A glutamate on a helix of the target, a Roadblock/LAMTOR2 domain-containing protein from a Gammaproteobacteria bacterium, lay within reach of both chains of an antibody Fv. Around it spread a largely polar site, rich in acidic side chains.

Target sequence: MSQKIADVLSGFIEINGVKSVALVGRDGFVIESVTTEQVDMEALGAMVATAIGTTELLGKEFNLGPLSQYLVEFDNGKVIITSVGNDILALFADADTVIGGVRFAVKKRLDELLEVL

Starting Fv: VH: DVQLQESGPSLVKPSQTLSLTCSVTGDSIANQYWSWIRKFPGNRLEYMGYVKPNGSAVYNPSLKSRISITRDTSKNQYYLDLNSVTTEDTATYYCANYNLRYWGQGTLVTVSA VL: DIVLTQSPATLSVTPGNSVSLSCRASQSNNKVLHWYQQKSHESPRLLIKFAHILESGIPSRFSGSGSGTDFTLSINSVETEDFGMYFCQQVFPGQITFGGGTKLEIK

Predicted structure:
């Protein structure tokens, strides 16, 4: 089961510029991750869960429906966070990544991830 | 599909600069990461570095200030310059894409007096 | 830095027999380990990605296994076109390193 999840997560790492990917429960527990960098995954899981929870509250306030994607651009990196079933997918990409292509590739691979959950 | 082809001199004298070109067809180089790798006599592979979409590069620390990787998106080419070469730089040089899935044919560069 | 140690350095095999090639990493647990084949006068070709995922177009006689520090490339029923060099390659922590290679040659 976790090896099948790891295999699908590896596909996200193949996206040009993506350095780390994590599947995180809404309690902040990291279900599975694949990374090319040194990352404190437990701390990251907790932070990701908080970020998406706050963003969903914003969506409820304005009646925007379910969260699709949460994209943040920093000077030195980019983060994409999205719901996948009852869980959270978080991707971390290089600052120079062309984000439009990453978002498209993520959308395509989300169905594969759902099938193994 | 993506094809890569190295070109440049096959013989370089010690202390000179080794300069190679990678020509890419089948995809644009503009928004991707592009690599140089070399294979020494004795079949040892060394990852040399890569150029980023913004035109800056990241280098293997062992090559430090001797290496420069640049690109020209209008020609769909990227380049390797290796300064102050010695006979220890004799190798087959390959260009490759970011995840090392597509490789050029390789070009042997011999450094000798 | 991660050092990848491949063994054996040379492996002699009669076509039709099966072989296993070893790659040991000095540090554990990123699963970003890939296997490449390089035949004489050719460029390296990706065979196995992420330790066990077969690259598209690669014959099913190739397989990969392992985790942590110990990884294996297996070739079931070696064919004459399989002779050449095999390299493992890892990305972690943000460095790309290659193993020293295993030469597969006819016995």
């Amino acid at each position: 089961m976790s090896q099948k999840i790891a295999d699908v997560l590896s596909g996200f790492i193949e996206i040009n510029g993506v350095k780390s990917v994590a599947l995180v429960g809404r309690d902040g527990f990291v279900i599975e991750s694949v990374t090319t960098e040194q990352v404190d995954m437990e701390a990251l899981g907790a932070m990701v869960a908080t970020a998406i929870g706050t963003t969903e509250l914003l969506g409820k306030e304005f009646n925007l429906g379910p969260l699709s994607q949460y994209l943040v651009e920093f000077d030195n990196g980019k983060v994409i966070i999205t719901s996948v079933g009852n869980d959270i997918l978080a991707l971390f990409a290089d600052a120079d990544t062309v984000i439009g292509g990453v978002r498209f590739a993520v959308k395509k691979r989300l169905d594969e991830l759902l099938e193994v959950l | 599909d993506v094809q890569l082809q190295e070109s440049g001199p096959s013989l370089v004298k010690p202390s000179q600069t080794l300069s190679l070109t990678c020509s890419v067809t089948g995809d644009s180089i503009a928004n991707q990461y592009w690599s140089w790798i070399r294979k020494f006599p004795g079949n040892r592979l060394e990852y040399m570095g890569y150029v980023k979409p913004n035109g800056s590069a990241v280098y293997n620390p062992s090559l430090k200030s001797r290496i420069s990787i640049t690109r020209d998106t209008s020609k769909n080419q990227y380049y390797l310059d290796l300064n102050s070469v010695t006979t220890e730089d004799t190798a087959t040089y390959y260009c490759a894409n970011y995840n090392l899935r597509y490789w050029g044919q390789g070009t042997l560069v011999t450094v000798s007096a | 830095d991660i050092v990848l140690t491949q063994s054996p350095a040379t492996l002699s095999v009669t076509p039709g027999n099966s072989v296993s090639l070893s790659c040991r990493a000095s540090q554990s647990n990123n699963k970003v380990l890939h296997w490449y084949q390089q035949k004489s006068h050719e460029s390296p070709r990706l065979l196995i990605k992420f330790a066990h995922i077969l690259e598209s177009g690669i014959p099913s006689r190739f397989s990969g296994s392992g985790s942590g520090t110990d990884f294996t490339l297996s070739i079931n029923s070696v064919e004459t076109e399989d002779f050449g060099m095999y390299f493992c390659q890892q990305v972690f922590p943000g460095q790309i390193t290659f193993g020293g290679g295993t030469k597969l040659e006819i016995k």

Every structure described here, and every gain, loss or tie in binding, was computed rather than measured. Binder residues carry H: for the heavy chain or L: for the light, target residues have no prefix, and numbering is sequential along each chain.

The heavy chain covered the loops bearing Asn16 and Asp94 to Val98. The light chain lay along the helix from Gln3 to that glutamate, Glu14, and reached the loop around Thr36. Each mutant was made from the baseline, the best design up to that point, and compared with it.

Carrying H:Tyr33Gly, the binder formed a far weaker predicted interaction than the baseline. This CDR-H1 tyrosine had rested against Asn16, Gly17 and Asp94 and hydrogen-bonded to Asp94. Glycine offered neither ring nor hydroxyl, which probably explained why the mutant could not be placed reliably on the target.

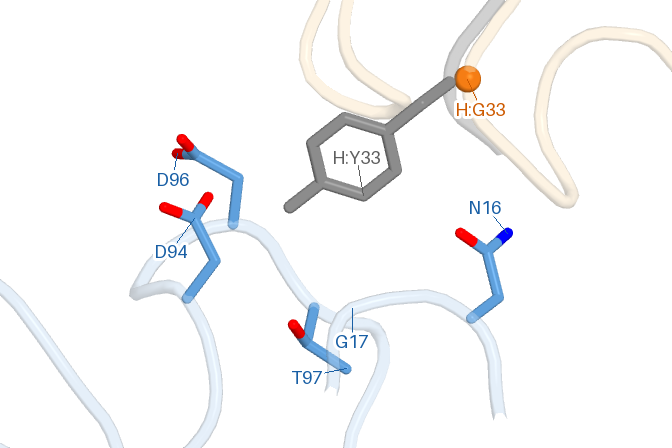
H:Tyr33Gly laid onto the baseline pose near Asn16, Gly17 and Asp94, with the old side chain gray, the new residue orange and target residues blue. The close-ups each come from a single predicted structure, whose polar contacts are dashed; the discussion ignores those that don't recur across predictions.

The binder was next changed by L:Phe50Tyr and L:Ile53Gly, and a large predicted impairment followed. In CDR-L2, the phenylalanine had covered Ser10, Ile13 and Glu14, and the isoleucine Asp7. The added hydroxyl may have crowded the helix, or glycine may have loosened the loop, but the two effects could not be separated.

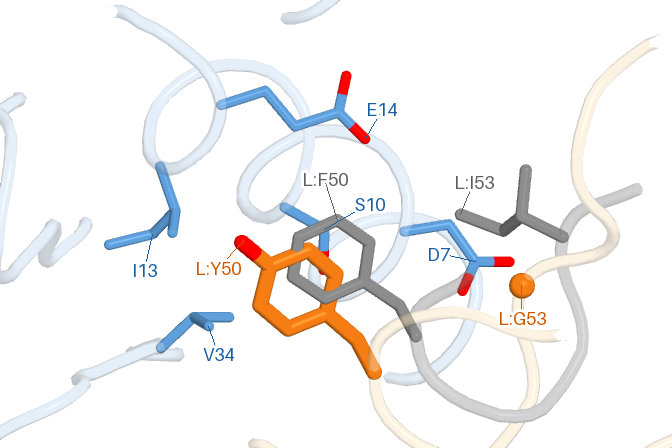
L:Phe50Tyr and L:Ile53Gly beside Asp7, Ser10, Ile13 and Glu14.

L:Ile53Thr with L:Phe92Leu gave a far worse binder in the model. Threonine put a smaller, more polar group where isoleucine had met Asp7, while leucine replaced a CDR-L3 ring that had only grazed Thr35 to Gln38. No dependable complex emerged to show which mattered.

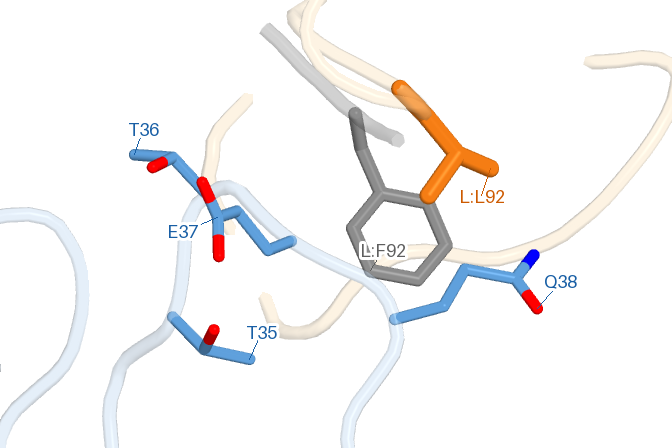
L:Phe92Leu beside the stretch from Thr35 to Gln38.

Predicted binding with L:Lys49His and L:Phe50Asn worsened sharply. The framework lysine had formed a salt bridge with Glu14, next to the phenylalanine on the helix. Histidine, shorter and mostly uncharged, was an unlikely stand-in for that ion pair, and asparagine offered little nonpolar surface to Ile13. Either loss might have sufficed.

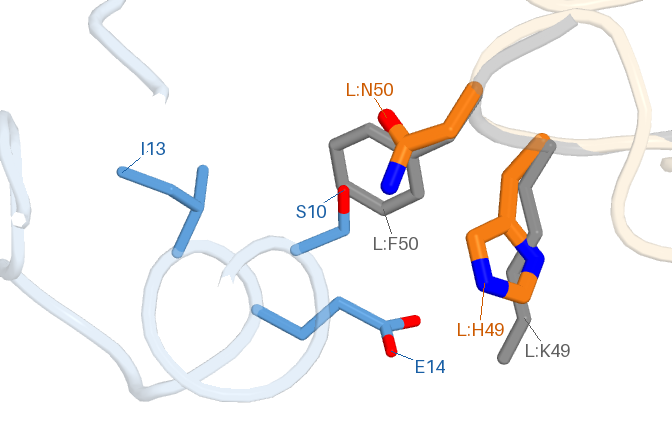
L:Lys49His and L:Phe50Asn overlaid on the baseline pose at Ser10, Ile13 and Glu14.

With H:Tyr33Val and L:Phe92Leu, the modelled interaction was far weaker than that of the baseline. Valine was hydrophobic but could not hydrogen-bond to Asp94, and was probably too short to cover Asn16 and Gly17. That agreed with the glycine mutant, although the accompanying leucine could also have contributed.

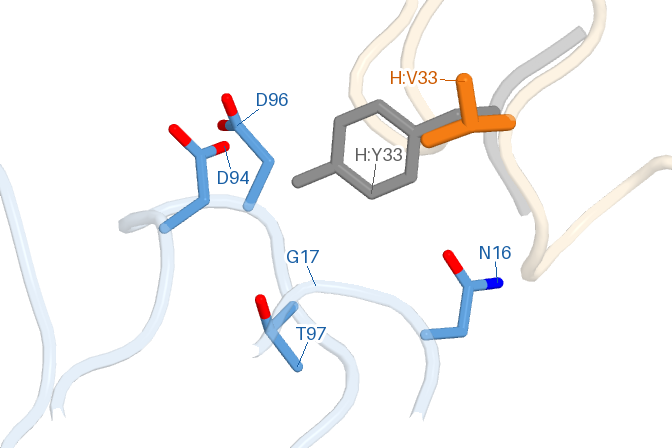
H:Tyr33Val overlaid on the baseline pose near Asn16, Gly17 and Asp94.

The single substitution H:Asn54Asp brought a severe impairment of computed binding. The CDR-H2 asparagine had touched Asp96 and hydrogen-bonded to it. Aspartate kept nearly the same shape but exchanged a hydrogen-bond donor for a negative charge, so repulsion between carboxylates was the likely cause.

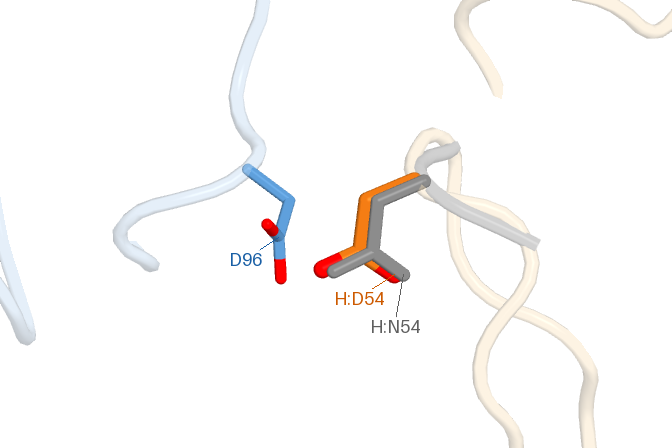
H:Asn54Asp overlaid on the baseline pose opposite Asp96.

L:His52Ser with L:Ile53Lys made a much poorer predicted binder. The CDR-L2 histidine had lain against Gln3 and Asp7, hydrogen-bonding to both, with the isoleucine alongside Asp7. Lysine might have seemed a natural partner for that aspartate, yet the mutant settled into no trustworthy arrangement. A complementary charge nearby was evidently not enough.

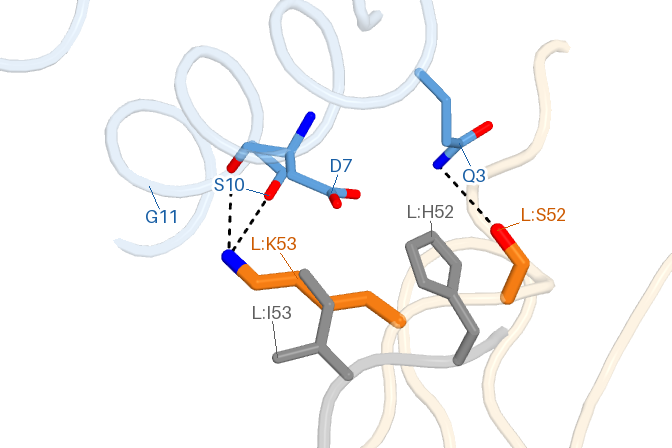
L:His52Ser and L:Ile53Lys near Gln3, Asp7 and Ser10.

Computed binding with L:His52Thr worsened, though less drastically. Threonine could still form hydrogen bonds, but presumably lacked the reach of the imidazole that had spanned Gln3 and Asp7. Its own contacts remained uncertain.

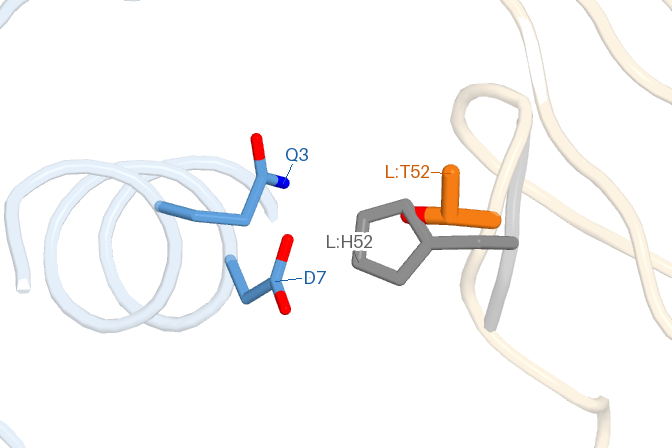
L:His52Thr beside Gln3 and Asp7.

Bearing H:Tyr33Asp and L:His52Phe, the binder was predicted to hold the target far more weakly than the baseline. Aspartate replaced the ring facing Asp94 with a like charge, and phenylalanine could not reproduce the hydrogen bonds to Gln3 and Asp7. Both were plausible liabilities.

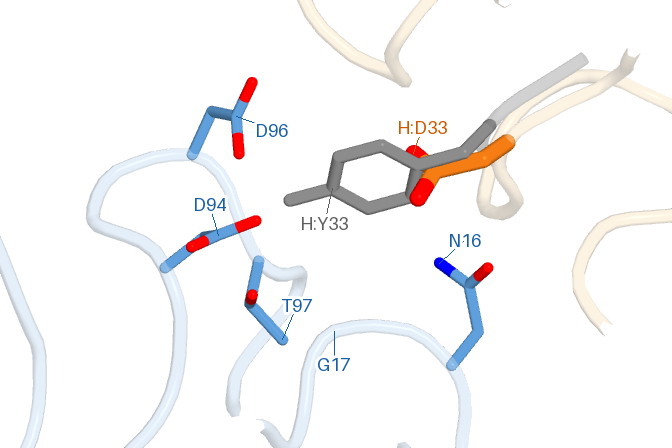
H:Tyr33Asp near Asn16, Asp94 and Asp96.

The heavy chain was changed by H:Asn31Trp and H:Tyr98Leu, and modelled binding was greatly impaired. The CDR-H1 asparagine had touched Val98, while the CDR-H3 tyrosine had leaned on Asn16 and hydrogen-bonded to the Glu14 backbone. Tryptophan may have been too bulky, and leucine lacked the hydroxyl, but neither was tested alone.

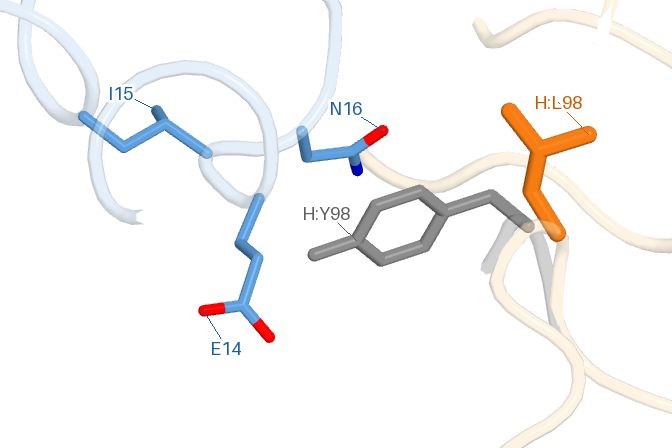
H:Tyr98Leu overlaid on the baseline pose near Glu14, Ile15 and Asn16.

H:Tyr98Lys with L:His52Ser produced essentially no change in predicted binding, and the baseline stayed. Lysine made no lasting contact in place of the tyrosine's, and serine kept only a hydrogen bond to Gln3. The salt bridge from H:Lys52 to Asp96 also went, while L:Asn30 settled against Thr35 and L:Phe50 against Val34, perhaps in compensation. Neither replaced residue therefore appeared strictly indispensable.

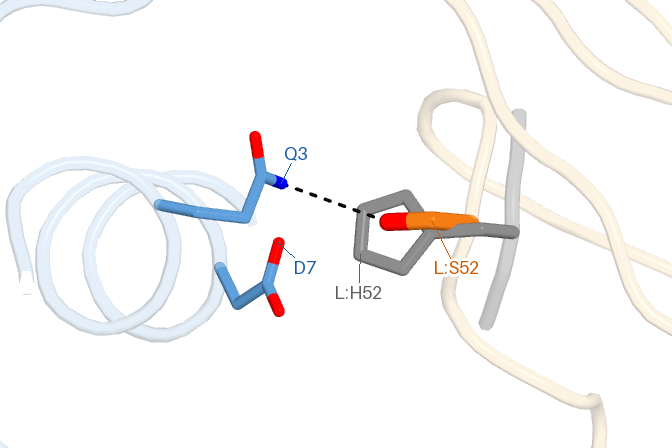
L:His52Ser beside Gln3 and Asp7.

Predicted binding with H:Tyr98Phe and H:Asn99Asp fell steeply. Phenylalanine lacked the hydroxyl for bonding to the Glu14 backbone, but the preceding mutant had tolerated losing that bond. Suspicion thus leaned toward the aspartate, which put a negative charge where asparagine had brushed Glu14, though the pair could not establish this.

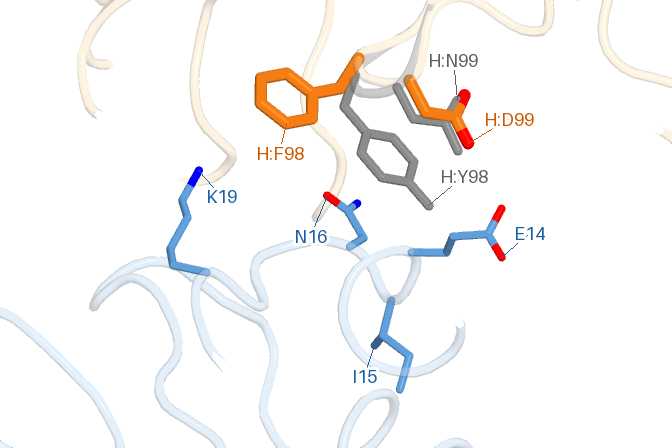
H:Tyr98Phe and H:Asn99Asp overlaid on the baseline pose near Glu14, Asn16 and Lys19.

Carrying L:Asn30Ser and L:Ile53Leu, the binder formed a modelled interaction that roughly matched the baseline. In CDR-L1, the asparagine had only skimmed Val34 and Thr35, whereas serine sat against Thr35 and hydrogen-bonded to its backbone. Leucine met Asp7 as isoleucine had. The added contact brought no net gain, and neither substitution was kept.

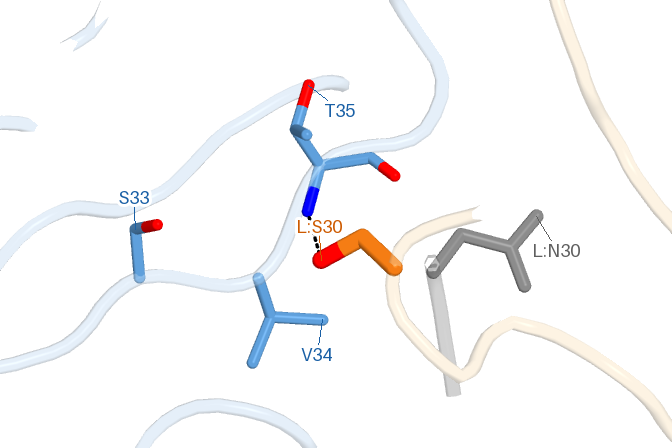
L:Asn30Ser beside Ser33, Val34 and Thr35.

The light chain was changed by L:Leu33Phe and L:Pro93Asn, and predicted binding was enhanced, making this mutant the new baseline. The CDR-L3 proline had rested on Gln38. Asparagine instead hydrogen-bonded to the Gln38 backbone and took over from L:Gly94 a main-chain bond with Thr36, plausibly because it had the backbone NH that proline lacks. Elsewhere, H:Tyr33 gained a backbone hydrogen bond to Asn16, while packing lapsed between H:Pro53 and Asp96 and between L:His52 and Asp7. Neither L:Leu33 nor its replacement in CDR-L1 steadily touched the target, but an indirect contribution remained possible.

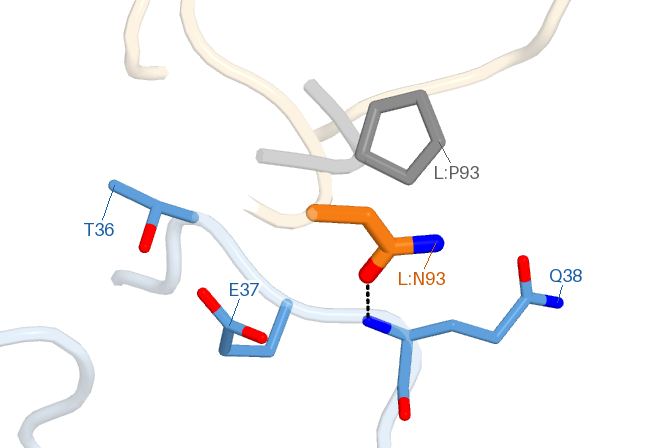
L:Pro93Asn beside Thr36, Glu37 and Gln38.

H:Tyr98Asn with L:Ile53Phe yielded a far worse computed binder than the new baseline. The tyrosine had still lain on Asn16, and the isoleucine on Asp7. Asparagine may have suited CDR-H3 poorly, or the rigid phenyl ring may have crowded the helix. Without a credible bound structure, the cause stayed open.

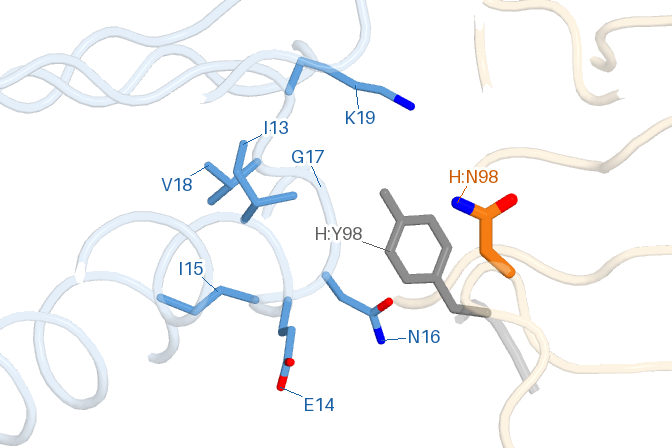
H:Tyr98Asn near Glu14, Asn16 and Lys19.

Modelled binding with L:Lys31Tyr and L:Ala51Ile held about level, and the pair was not retained. The CDR-L1 lysine had formed a salt bridge with Glu32 and touched Val34. Tyrosine covered Ala6, Ser10 and Val34 and hydrogen-bonded to Asp7, while the CDR-L2 position made no steady contact before or after. L:Gly94 regained its bond to Thr36, but the H:Lys52 salt bridge to Asp96 and the L:Asn93 bond to Gln38 disappeared, so gains and losses may have cancelled.

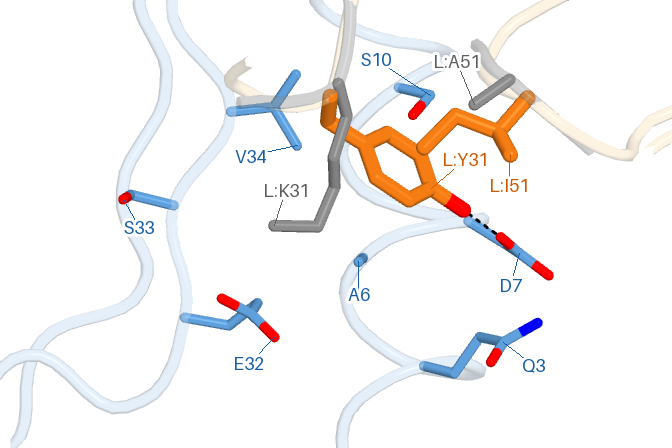
L:Lys31Tyr and L:Ala51Ile near Ala6, Asp7, Ser10, Glu32 and Val34.

Carrying H:Asn31Leu, the binder formed a stronger predicted interaction than the baseline and replaced it. Both side chains met Val98, but leucine offered a nonpolar surface, probably a better match for valine than an amide that is costly to strip of water. Farther off, H:Asn99 came to rest on Glu14 and hydrogen-bonded to its backbone, and L:Asn30 bonded to Ser33, so some of the benefit may have come from a small shift in fit.

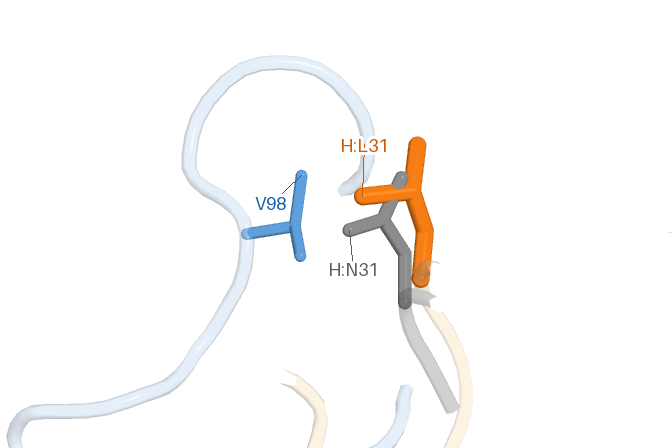
H:Asn31Leu beside Val98.

The binder was changed by L:Lys31Arg, with no appreciable net effect on computed binding, and the lysine stayed. In this baseline it had scarcely reached Gln3 and Ala6. Arginine formed a salt bridge with Asp7, hydrogen-bonded to Ser10 and the Ala6 backbone, and lay against Ala6 and Val34, while L:Asn30 lost its bond to Ser33. The richer contacts did not explain the tie.

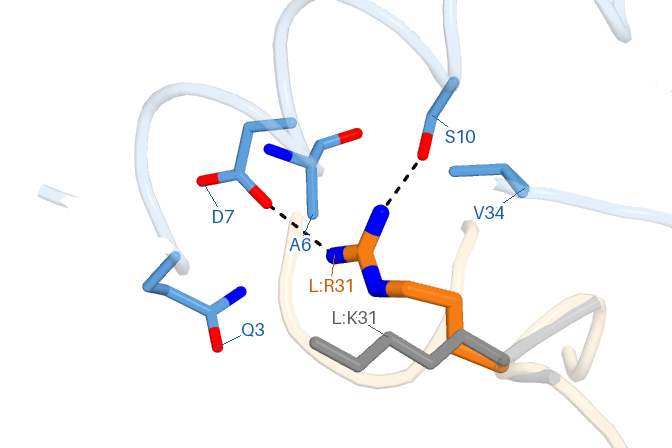
L:Lys31Arg near Ala6, Asp7, Ser10 and Val34.

The best design overall thus carried L:Leu33Phe, L:Pro93Asn and H:Asn31Leu. It was predicted to bind far better than the starting Fv, although its interface was modelled with only moderate confidence.

Final Fv: VH: DVQLQESGPSLVKPSQTLSLTCSVTGDSIALQYWSWIRKFPGNRLEYMGYVKPNGSAVYNPSLKSRISITRDTSKNQYYLDLNSVTTEDTATYYCANYNLRYWGQGTLVTVSA VL: DIVLTQSPATLSVTPGNSVSLSCRASQSNNKVFHWYQQKSHESPRLLIKFAHILESGIPSRFSGSGSGTDFTLSINSVETEDFGMYFCQQVFNGQITFGGGTKLEIK

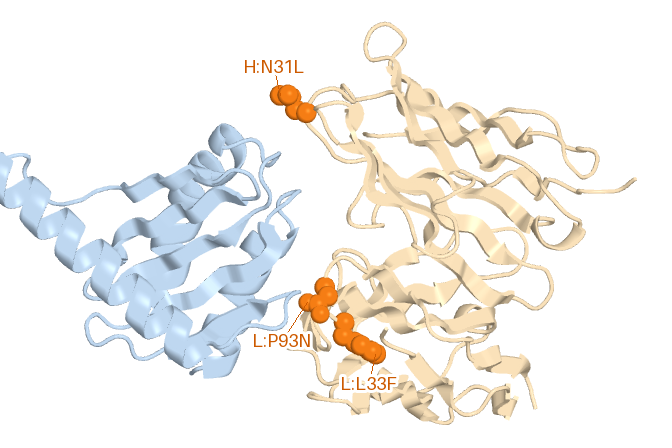
The whole final complex, with the target pale blue, the binder pale orange and the side chains that differ from the start as orange spheres.

The predictions favored a binder that met this acidic surface with hydrogen-bond donors, aromatic rings and well-placed positive charges. On the heavy chain, that meant H:Tyr33 across Asn16, Gly17 and Asp94, the neutral amide of H:Asn54 at Asp96, and aliphatic H:Leu31 on Val98. In the final model, H:Lys52 paired with Asp94 and Asp96, while L:Lys49 and H:Arg101 paired with Glu14. Along the helix, the favored set was aromatic L:Phe50, hydrogen-bonding L:His52 and a medium aliphatic side chain such as L:Ile53. At the Thr36 loop it was backbone-bonding L:Asn93, tested only alongside L:Phe33.

The predictions disfavored shrinking H:Tyr33 and placing aspartate opposite Asp96 or, less certainly, Glu14. Paired substitutions also cautioned against more polar replacements for L:Phe50 and against tiny, polar, charged or aromatic ones for L:Ile53. Extra contacts from the positions of L:Asn30 and L:Lys31 earned no predicted advantage, whereas the gains accompanied hydrogen bonding to the target's loop backbone and a nonpolar partner for Val98.